# Side-chain replacements in a minibinder against a Tc1-like transposase

The target is a Tc1-like transposase DDE domain-containing protein from Deinococcus.

Target sequence: MKLLFLDEAAIWLTQPNTYSWRPIQQPLRVPTSKARGIRARLNLMGVVEYGSGTVFYREIEGNTTGQAVVDFIEVLAADANPECPTVVLVDRASVHTCSAVNQQRKRWQDLGLIIAHLPAYSPELNDMEPQWRHLKYQELPERHYQNKTDLRRAVGGANWGIAI

Starting binder: SRRAKRLFITMLKVVVRALGEYRGASEDEIDYKLDEIQNDDEAWERIGRRFLGDRYDELAEYAERRAQ

Modelled complex:
């Protein structure tokens, strides 16, 4: 049996926490890219394998939808084995419980990939949360990113996971 | 610790339900096993080792780390 924790995160081009340590007598300098809305972030989806600690991730273009979840799980299902099933633990977010995902569950089960939901109010059970924290606060530079391409390159160059 | 045991039992129940459904067990059979896990201190270790195999000790250690 393989055990995977799946989660989503957003990484903003301008990290609000990069400012909060300025002394009160210093003016706030907020990068304009955050103020421009949608293009101010990179949406990621990832899994961590329990035991090995190996992280696999993918960028999600646009909004994180049920179809984006389906597309990511399809990559995991391609390596699934009915003789050694893969259990994918997800929270109860709507994108994990939507019709697009539910329509695929039987087919994925036949391939050996099983979606299981963590109980509500159990964030301590999701092993992806430490991985997002590591990426955001330890691997990414504190400087501001000017566009998504630069942020994407920084995420890909960080020592945290394998793009799929 | 008591928190670590609670986390382990919670994870075990999630995995046992998922694997039970995958193997074609009925809801009644699954519910019976989950009830044993919750209410019988010897049953959850026996059921855990059967369902998790070699990963039983890994999940127990994980629960201990996360409980701290």
């Amino acid at each position: 049996m393989k055990l995977l924790f799946l989660d989503e995160a957003a990484i903003w081009l301008t990290q609000p926490n990069t400012y909060s340590w300025r002394p009160i007598q210093q003016p706030l300098r907020v990068p304009t890219s955050k103020a421009r809305g949608i293009r101010a972030r990179l949406n990621l989806m990832g899994v961590v394998e329990y035991g090995s600690g190996t992280v696999f991730y993918r960028e999600i273009e646009g909004n994180t939808t049920g179809q984006a979840v389906v597309d990511f799980i399809e990559v995991l299902a391609a390596d699934a084995n009915p003789e050694c099933p893969t259990v994918v633990l997800v929270d109860r977010a709507s994108v994990h419980t939507c019709s697009a995902v539910n329509q695929q569950r039987k087919r994925w089960q036949d391939l050996g990939l099983i979606i299981a939901h963590l109980p509500a109010y159990s964030p301590e059970l999701n092993d992806m949360e430490p991985q997002w924290r590591h990426l955001k606060y330890q691997e990414l530079p504190e400087r501001h990113y000017q566009n998504k391409t630069d942020l994407r390159r920084a995420v890909g160059g960080a020592n945290w996971g394998i793009a799929i | 610790s008591r928190r670590a045991k609670r986390l382990f039992i919670t994870m075990l129940k999630v995995v046992v339900r998922a694997l039970g459904e995958y193997r074609g067990a009925s809801e009644d059979e699954i519910d019976y096993k989950l009830d044993e896990i919750q209410n019988d201190d010897e049953a959850w270790e026996r059921i855990g080792r059967r369902f998790l195999g070699d990963r039983y000790d890994e999940l127990a250690e994980y629960a201990e780390r996360r409980a701290q």

All structures and changes in binding below are computed predictions, not measurements.

## Glu58→Phe

Glu58, in the binder's fourth helix, rests against target Tyr50 and makes a backbone hydrogen bond to it. Carrying Glu58→Phe, the binder is predicted to be about unchanged in binding, so the starting sequence remains the working design. Phenylalanine keeps both interactions, which suggests that neither depends on the negative charge.

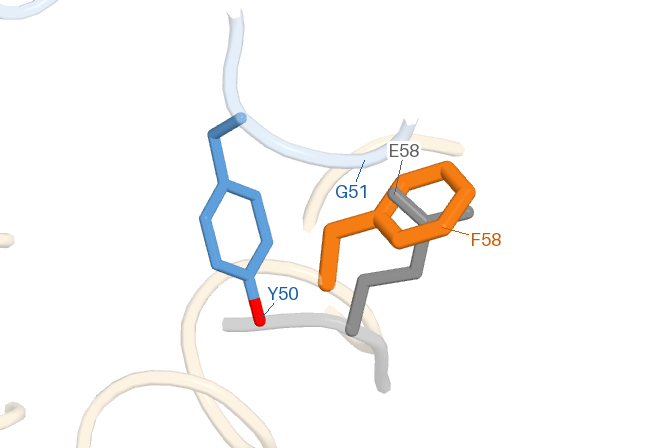
Glu58→Phe beside target Tyr50 and Gly51, with the old side chain gray, the new one orange and target residues blue. The close-ups each come from a single predicted structure, whose polar contacts are dashed; the text follows the consensus of the predictions, so the two can differ.

## Val14→Thr, Lys33→Tyr and Arg55→Lys

Val14 in helix 1 touches target Pro119, while Lys33 in helix 2 has no lasting target contact. Arg55 in helix 4 lies against target Met1 and hydrogen-bonds to the Tyr50 backbone. Grafting these replacements onto the working design improves its predicted grip, and all three are kept.

Thr14 grazes target Leu89, Ala116, His117 and Pro119, Tyr33 stays off the interface, and Lys55 retains only Met1. Elsewhere, binder Leu19 reaches target Val87, and binder Arg66 bonds to the backbone of target Asn126. Better overall seating may be the reason, but no single replacement can take credit.

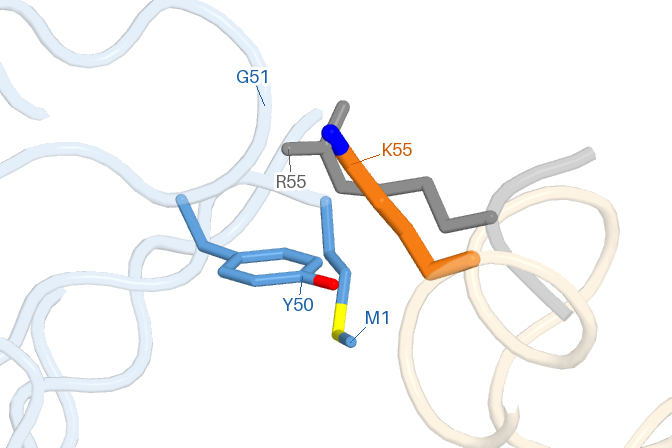
Arg55→Lys with target Met1, Tyr50 and Gly51.

## Thr10→Phe and Leu19→Phe

Both positions are in helix 1, Thr10 against target Pro119 and Leu125, and Leu19 against target Val87. If the binder is given both phenylalanines, it will likely bind far worse than the working design. The mutant cannot be placed reliably on the target and is dropped. One or both rings may be too bulky for the helix to lie flat.

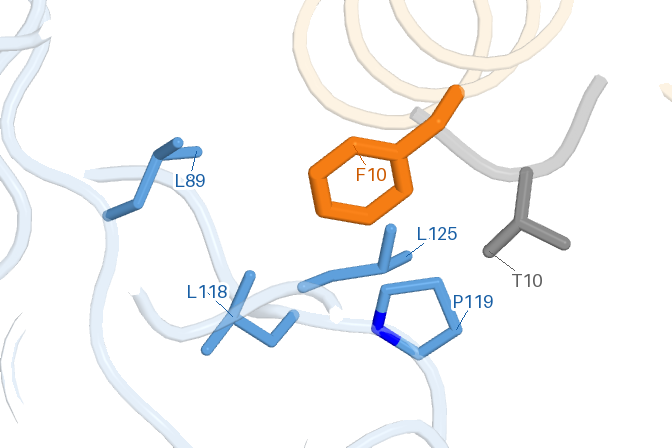
Thr10→Phe with target Leu89, Leu118, Pro119 and Leu125.

## Tyr22→Gln and Arg66→His

Tyr22 in helix 1 sits among target Pro85, Gln109, Gly112 and Ile114 and hydrogen-bonds to the Pro82 backbone. Arg66 in helix 4 forms a salt bridge with target Asp127, touches Glu124 and Pro130, and bonds to the Glu124 and Asn126 backbones.

Think of this pair as a predicted downgrade to binding, and one that is not kept. No dependable binding arrangement emerges. Glutamine lacks the aromatic face, and histidine is shorter than arginine and mostly neutral, so either could contribute.

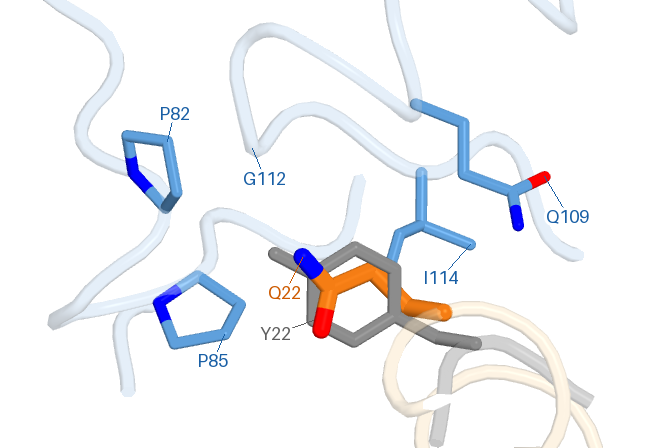
Tyr22→Gln with target Pro82, Pro85, Gln109, Gly112 and Ile114.

## Leu19→Glu and Tyr62→Leu

Binder Leu19 covers target Val87. Tyr62 in helix 4 contacts target Phe5, Tyr50 and Asp127, with hydrogen bonds to Tyr50 and the Leu125 backbone. The binder with both replacements is expected to bind far less avidly than the working design, which stands. Its position on the target is uncertain. Putting a carboxylate against valine is a plausible cost, though the lost tyrosine may matter too.

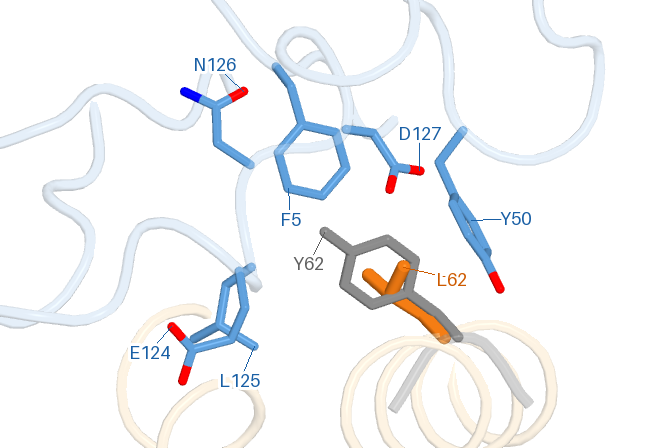
Tyr62→Leu with target Phe5, Tyr50 and Glu124 through Asp127.

## Leu7→Tyr, Ala18→Met and Tyr22→Met

Along helix 1, Leu7 meets target Glu124 and Leu125, Ala18 skims target Ile114 and Ala116, and Tyr22 fills the patch around target Pro85. Under these replacements, predicted affinity moves sharply downward, and none is retained. There is no trustworthy complex to inspect. Crowding at positions 7 and 18, or losing the ring at 22, could be responsible.

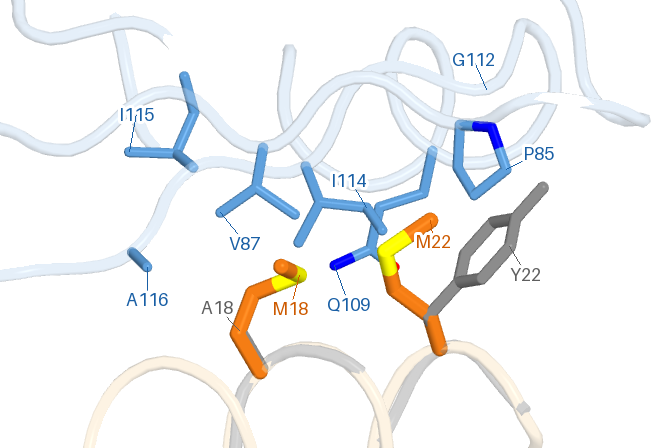
Tyr22→Met and Ala18→Met, overlaid on the earlier design's pose, near target Pro85, Val87, Gln109, Ile114 and Ala116.

## Glu58→Pro

Binder Glu58 still leans on target Tyr50 and bonds to it through the backbone. Carrying Glu58→Pro, the binder is improved in predicted binding, and this mutant becomes the working design.

Proline only brushes Tyr50. Meanwhile, binder Met11 trades target Leu118 and Leu125 for Leu3, binder Val15 gains target Leu3 and Leu89, and binder Tyr22 leaves target Gly112. Since phenylalanine here made little difference, proline's constrained backbone may be what counts, perhaps by shaping the start of helix 4 and resettling helix 1.

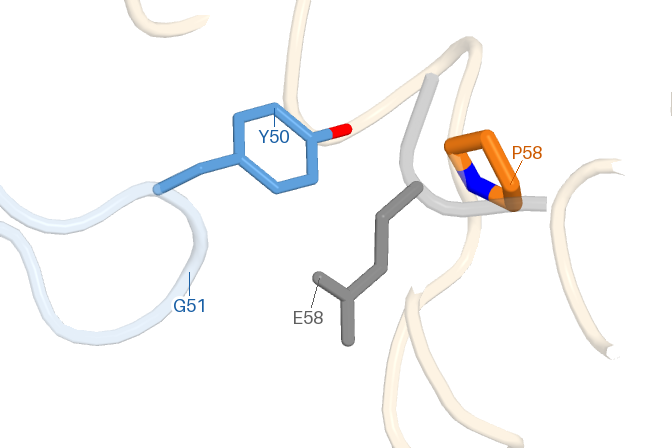
Glu58→Pro with target Tyr50 and Gly51.

## Val15→Glu, Phe51→Met and Arg66→Lys

Val15 in helix 1 nestles against target Leu3 and Leu89, and Phe51 in helix 3 just reaches target Met1. Binder Arg66 pairs with target Asp127 and the Glu124 backbone. Grafting this set onto the working design greatly loosens its modelled grip, so it is discarded. The mutant finds no convincing placement. A charge buried between leucines is the leading suspect, although it is not tested alone.

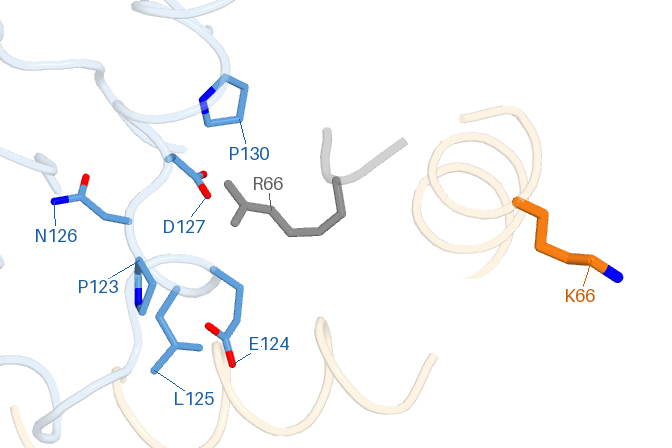
Arg66→Lys, overlaid on the earlier design's pose, near target Pro123 through Asp127 and Pro130.

## Tyr62→Leu and Arg65→Lys

In helix 4, Tyr62 now only skims target Tyr50, Glu124, Leu125 and Asp127, while Arg65 touches target Tyr50 and pairs with Asp127. If the binder is given these replacements, it will likely bind no differently, so the working design stays.

Leu62 makes no stable contact, Lys65 preserves the salt bridge, and binder Arg3 gains one with target Glu124. The ring at 62 appears dispensable in this background.

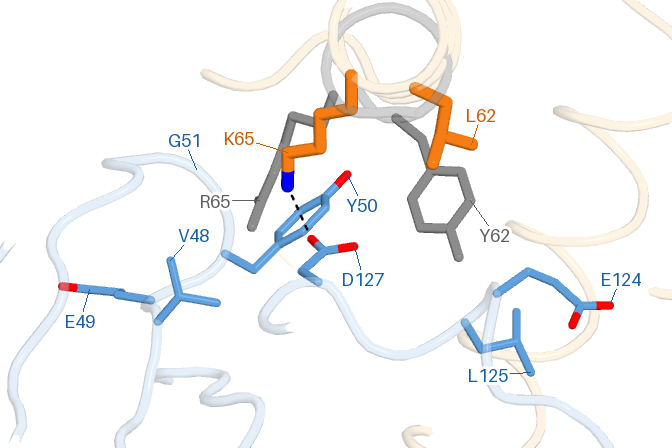
Arg65→Lys and Tyr62→Leu near target Tyr50, Glu124, Leu125 and Asp127.

## Leu19→Thr

Binder Leu19 now spans target Met1, Pro85 and Val87. Think of Leu19→Thr as a downgrade to computed binding; leucine stays. Threonine makes only glancing contact with target Met1, Val87 and Ile114. It is probably too short and polar for this hydrophobic patch.

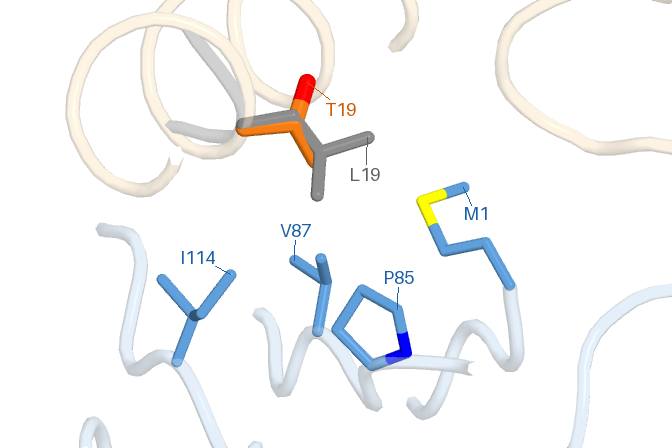
Leu19→Thr with target Met1, Pro85, Val87 and Ile114.

## Tyr22→Trp, Ala25→Glu and Tyr62→Ala

Binder Tyr22 lies on target Pro85, Gln109 and Ile114 and hydrogen-bonds to the Gln109 backbone. Ala25, in a binder loop, is off the interface, and binder Tyr62 is only lightly engaged. The binder with these replacements is predicted to bind more avidly than the working design and takes its place.

Trp22 keeps the tyrosine's interactions and adds target Pro82, while Glu25 and Ala62 make no lasting contact. Binder Lys55 gains target Gly51 and a salt bridge to Glu49. The broader indole ring is an attractive explanation, but its effect cannot be separated from the others.

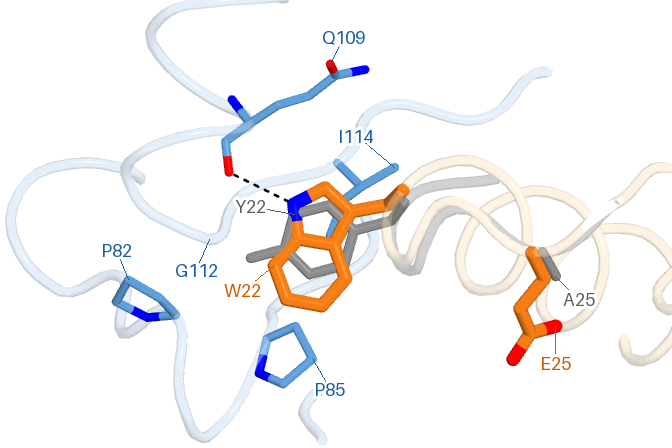
Tyr22→Trp and Ala25→Glu with target Pro82, Pro85, Gln109, Gly112 and Ile114.

## Val15→Met and Leu52→Ile

Binder Val15 contacts target Met1, Leu3 and Leu89, and Leu52 in helix 3 rests on target Tyr50. Under this pair, computed affinity moves steeply downward, and the mutant is set aside.

Met15 retains only target Leu3, and Ile52 switches to target Met1. Binder Leu19 and Lys55 lose target Pro85 and Gly51, respectively. Both replacements are hydrophobic, so shape is the likelier problem.

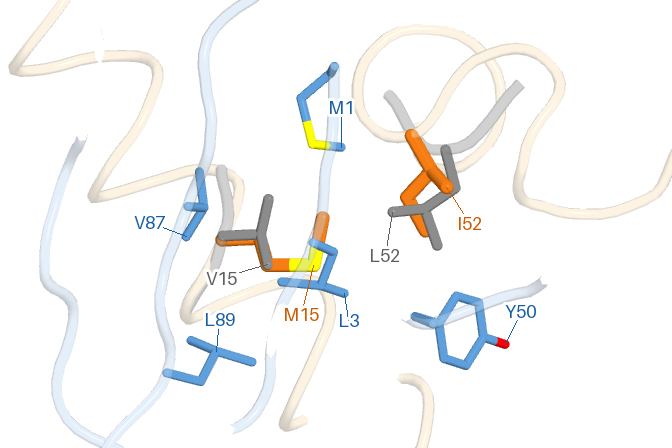
Val15→Met and Leu52→Ile with target Met1, Leu3, Tyr50, Val87 and Leu89.

## Lys55→Trp

Binder Lys55 forms a salt bridge with target Glu49 and runs along Tyr50 and Gly51. Carrying Lys55→Trp, the binder is severely impaired in predicted binding, so lysine stays.

Trp55 lies on target Met1 instead, and the whole binder shifts. Some contacts form elsewhere, but binder Val15 loses target Leu89 and binder Leu19 loses target Met1 and Pro85. The site seems to accommodate a flexible cation, whether lysine or the original arginine, more readily than a rigid ring.

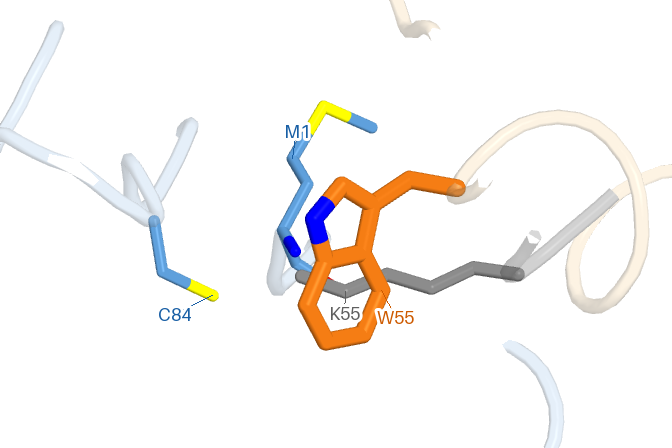
Lys55→Trp, with the old binder overlaid on the new pose, near target Met1 and Cys84.

## Arg3→Glu, Leu19→Phe and Leu52→Phe

Arg3 in helix 1 pairs with target Glu124. Binder Leu19 covers target Met1, Pro85 and Val87, and binder Leu52 touches target Tyr50. Grafting these replacements onto the working design loosens its predicted grip by a wide margin, and they are rejected.

Glu3 loses the salt bridge, Phe19 misses Val87, and Phe52 moves to Met1. Binder Met11, Trp22 and Lys55 also lose target Leu3, Pro82 and Glu49, respectively. Poorly fitting rings, charge repulsion or both could explain this.

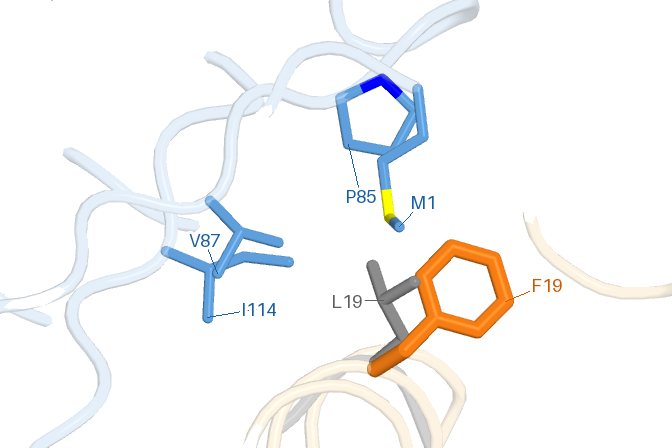
Leu19→Phe with target Met1, Pro85, Val87 and Ile114.

## Arg3→Lys, Leu7→Lys and Leu19→Ile

Binder Arg3 and Leu7 both engage target Glu124, with Leu7 also on target Leu125. Binder Leu19 sits on target Met1, Pro85 and Val87. If the binder is given this set, it will likely bind about as well as before, and the working design is unchanged.

Lys3 disengages, but Lys7 keeps Leu125 and pairs with target Asp127, possibly compensating. Ile19 preserves leucine's contacts, suggesting that a similarly sized aliphatic chain fits.

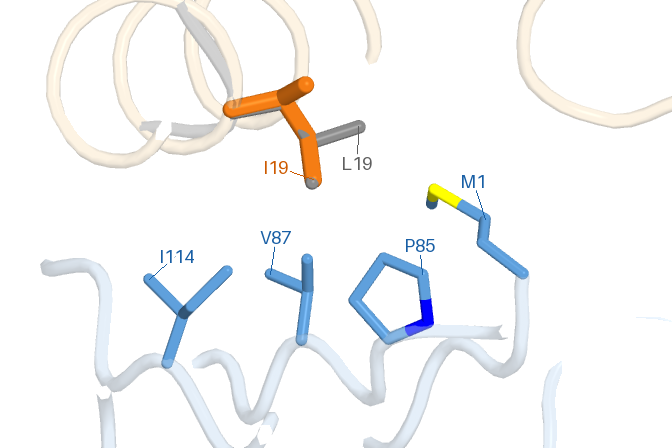
Leu19→Ile with target Met1, Pro85, Val87 and Ile114.

## Leu7→Ile and Arg66→Met

Binder Leu7 touches target Glu124 and Leu125, whereas binder Arg66 no longer has a stable partner on the target. Think of these replacements as a large upgrade to predicted binding. Both enter the working design.

Ile7 keeps the same partners, and Met66 settles against target Leu125 and Asp127. Binder Thr14 now sits firmly on target Leu89, Ala116 and Leu118, although binder Met11 and Val15 shed some contacts. Better nonpolar enclosure of Leu125 may explain the gain, with either replacement or both contributing.

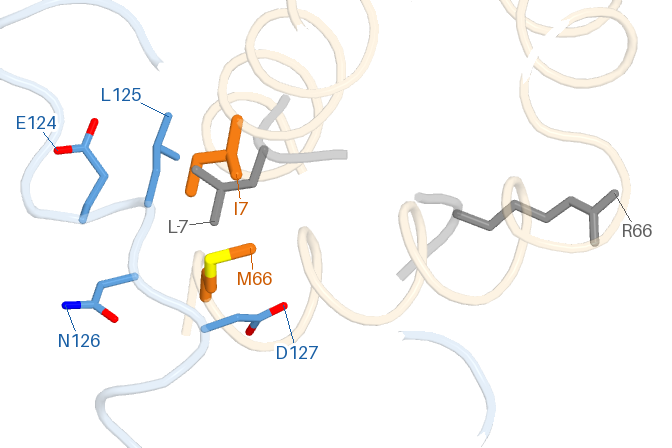
Leu7→Ile and Arg66→Met with target Glu124, Leu125, Asn126 and Asp127.

## Thr10→Val

Binder Thr10 lies against target Pro119 and Leu125. Under Thr10→Val, which swaps a hydroxyl for a methyl, modelled affinity moves far downward, so threonine stays.

Valine touches the same residues, so local contacts do not explain the drop. Despite some gains elsewhere, binder Thr14 loses target Leu89, Ala116 and Leu118, hinting that helix 1 sits differently.

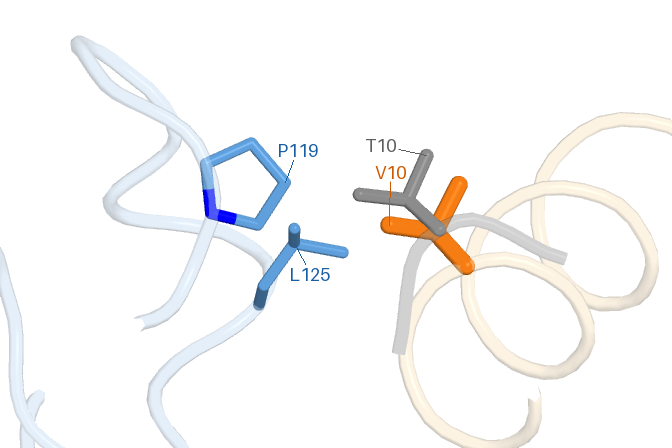
Thr10→Val with target Pro119 and Leu125.

## Thr10→Val, Tyr33→Asn and Asp40→Ser

Of these binder residues, only Thr10 steadily touches the target, at Pro119 and Leu125. Tyr33 is in helix 2 and Asp40 in a loop. The binder with all three replacements is expected to bind far less avidly than the working design and is not kept.

Val10 again holds its neighbors while binder Thr14 loses target Leu89 and Leu118. Binder Ala18 also leaves target Ala116. Valine alone was enough for a large predicted loss, and the other replacements do not rescue it.

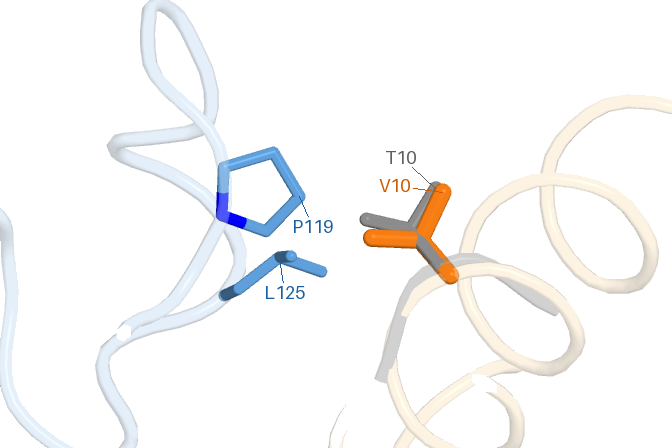
Thr10→Val in the triple mutant, with target Pro119 and Leu125.

## What this target wants from a binder

The best design is predicted to bind far better than the start. It carries Leu7→Ile, Val14→Thr, Tyr22→Trp, Ala25→Glu, Lys33→Tyr, Arg55→Lys, Glu58→Pro, Tyr62→Ala and Arg66→Met.

Final sequence: SRRAKRIFITMLKTVVRALGEWRGESEDEIDYYLDEIQNDDEAWERIGRRFLGDKYDPLAEAAERMAQ

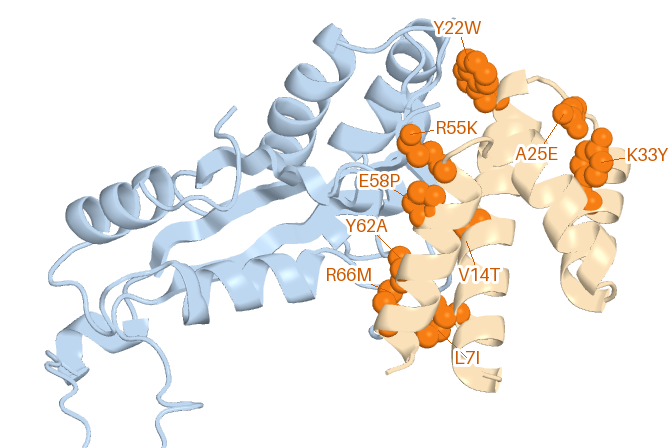
The final complex, with the target pale blue, the binder pale orange and side chains that differ from the start as orange spheres.

The predictions favor a closely fitted, largely nonpolar face on helix 1. Binder Ile7, Thr10 and Met11 gather around target Leu125, while binder Thr14, Val15 and Ala18 cover the surface around target Leu89 and Ala116. Position 10 prefers threonine even to similarly shaped valine. Position 19 suits leucine or isoleucine, and position 22 a large aromatic against target Pro85, Gln109 and Ile114.

In helix 4, they favor lysine at 55 and proline at 58 near target Tyr50, and methionine at 66, tested together with Ile7, against target Leu125. Position 62 can be small.

They argue against threonine at 19 and tryptophan at 55. Mutants with glutamate at 15 or 19, extra bulk at 10, 15, 18 or 19, or no ring at 22 also fare poorly, though those warnings rest on combined replacements.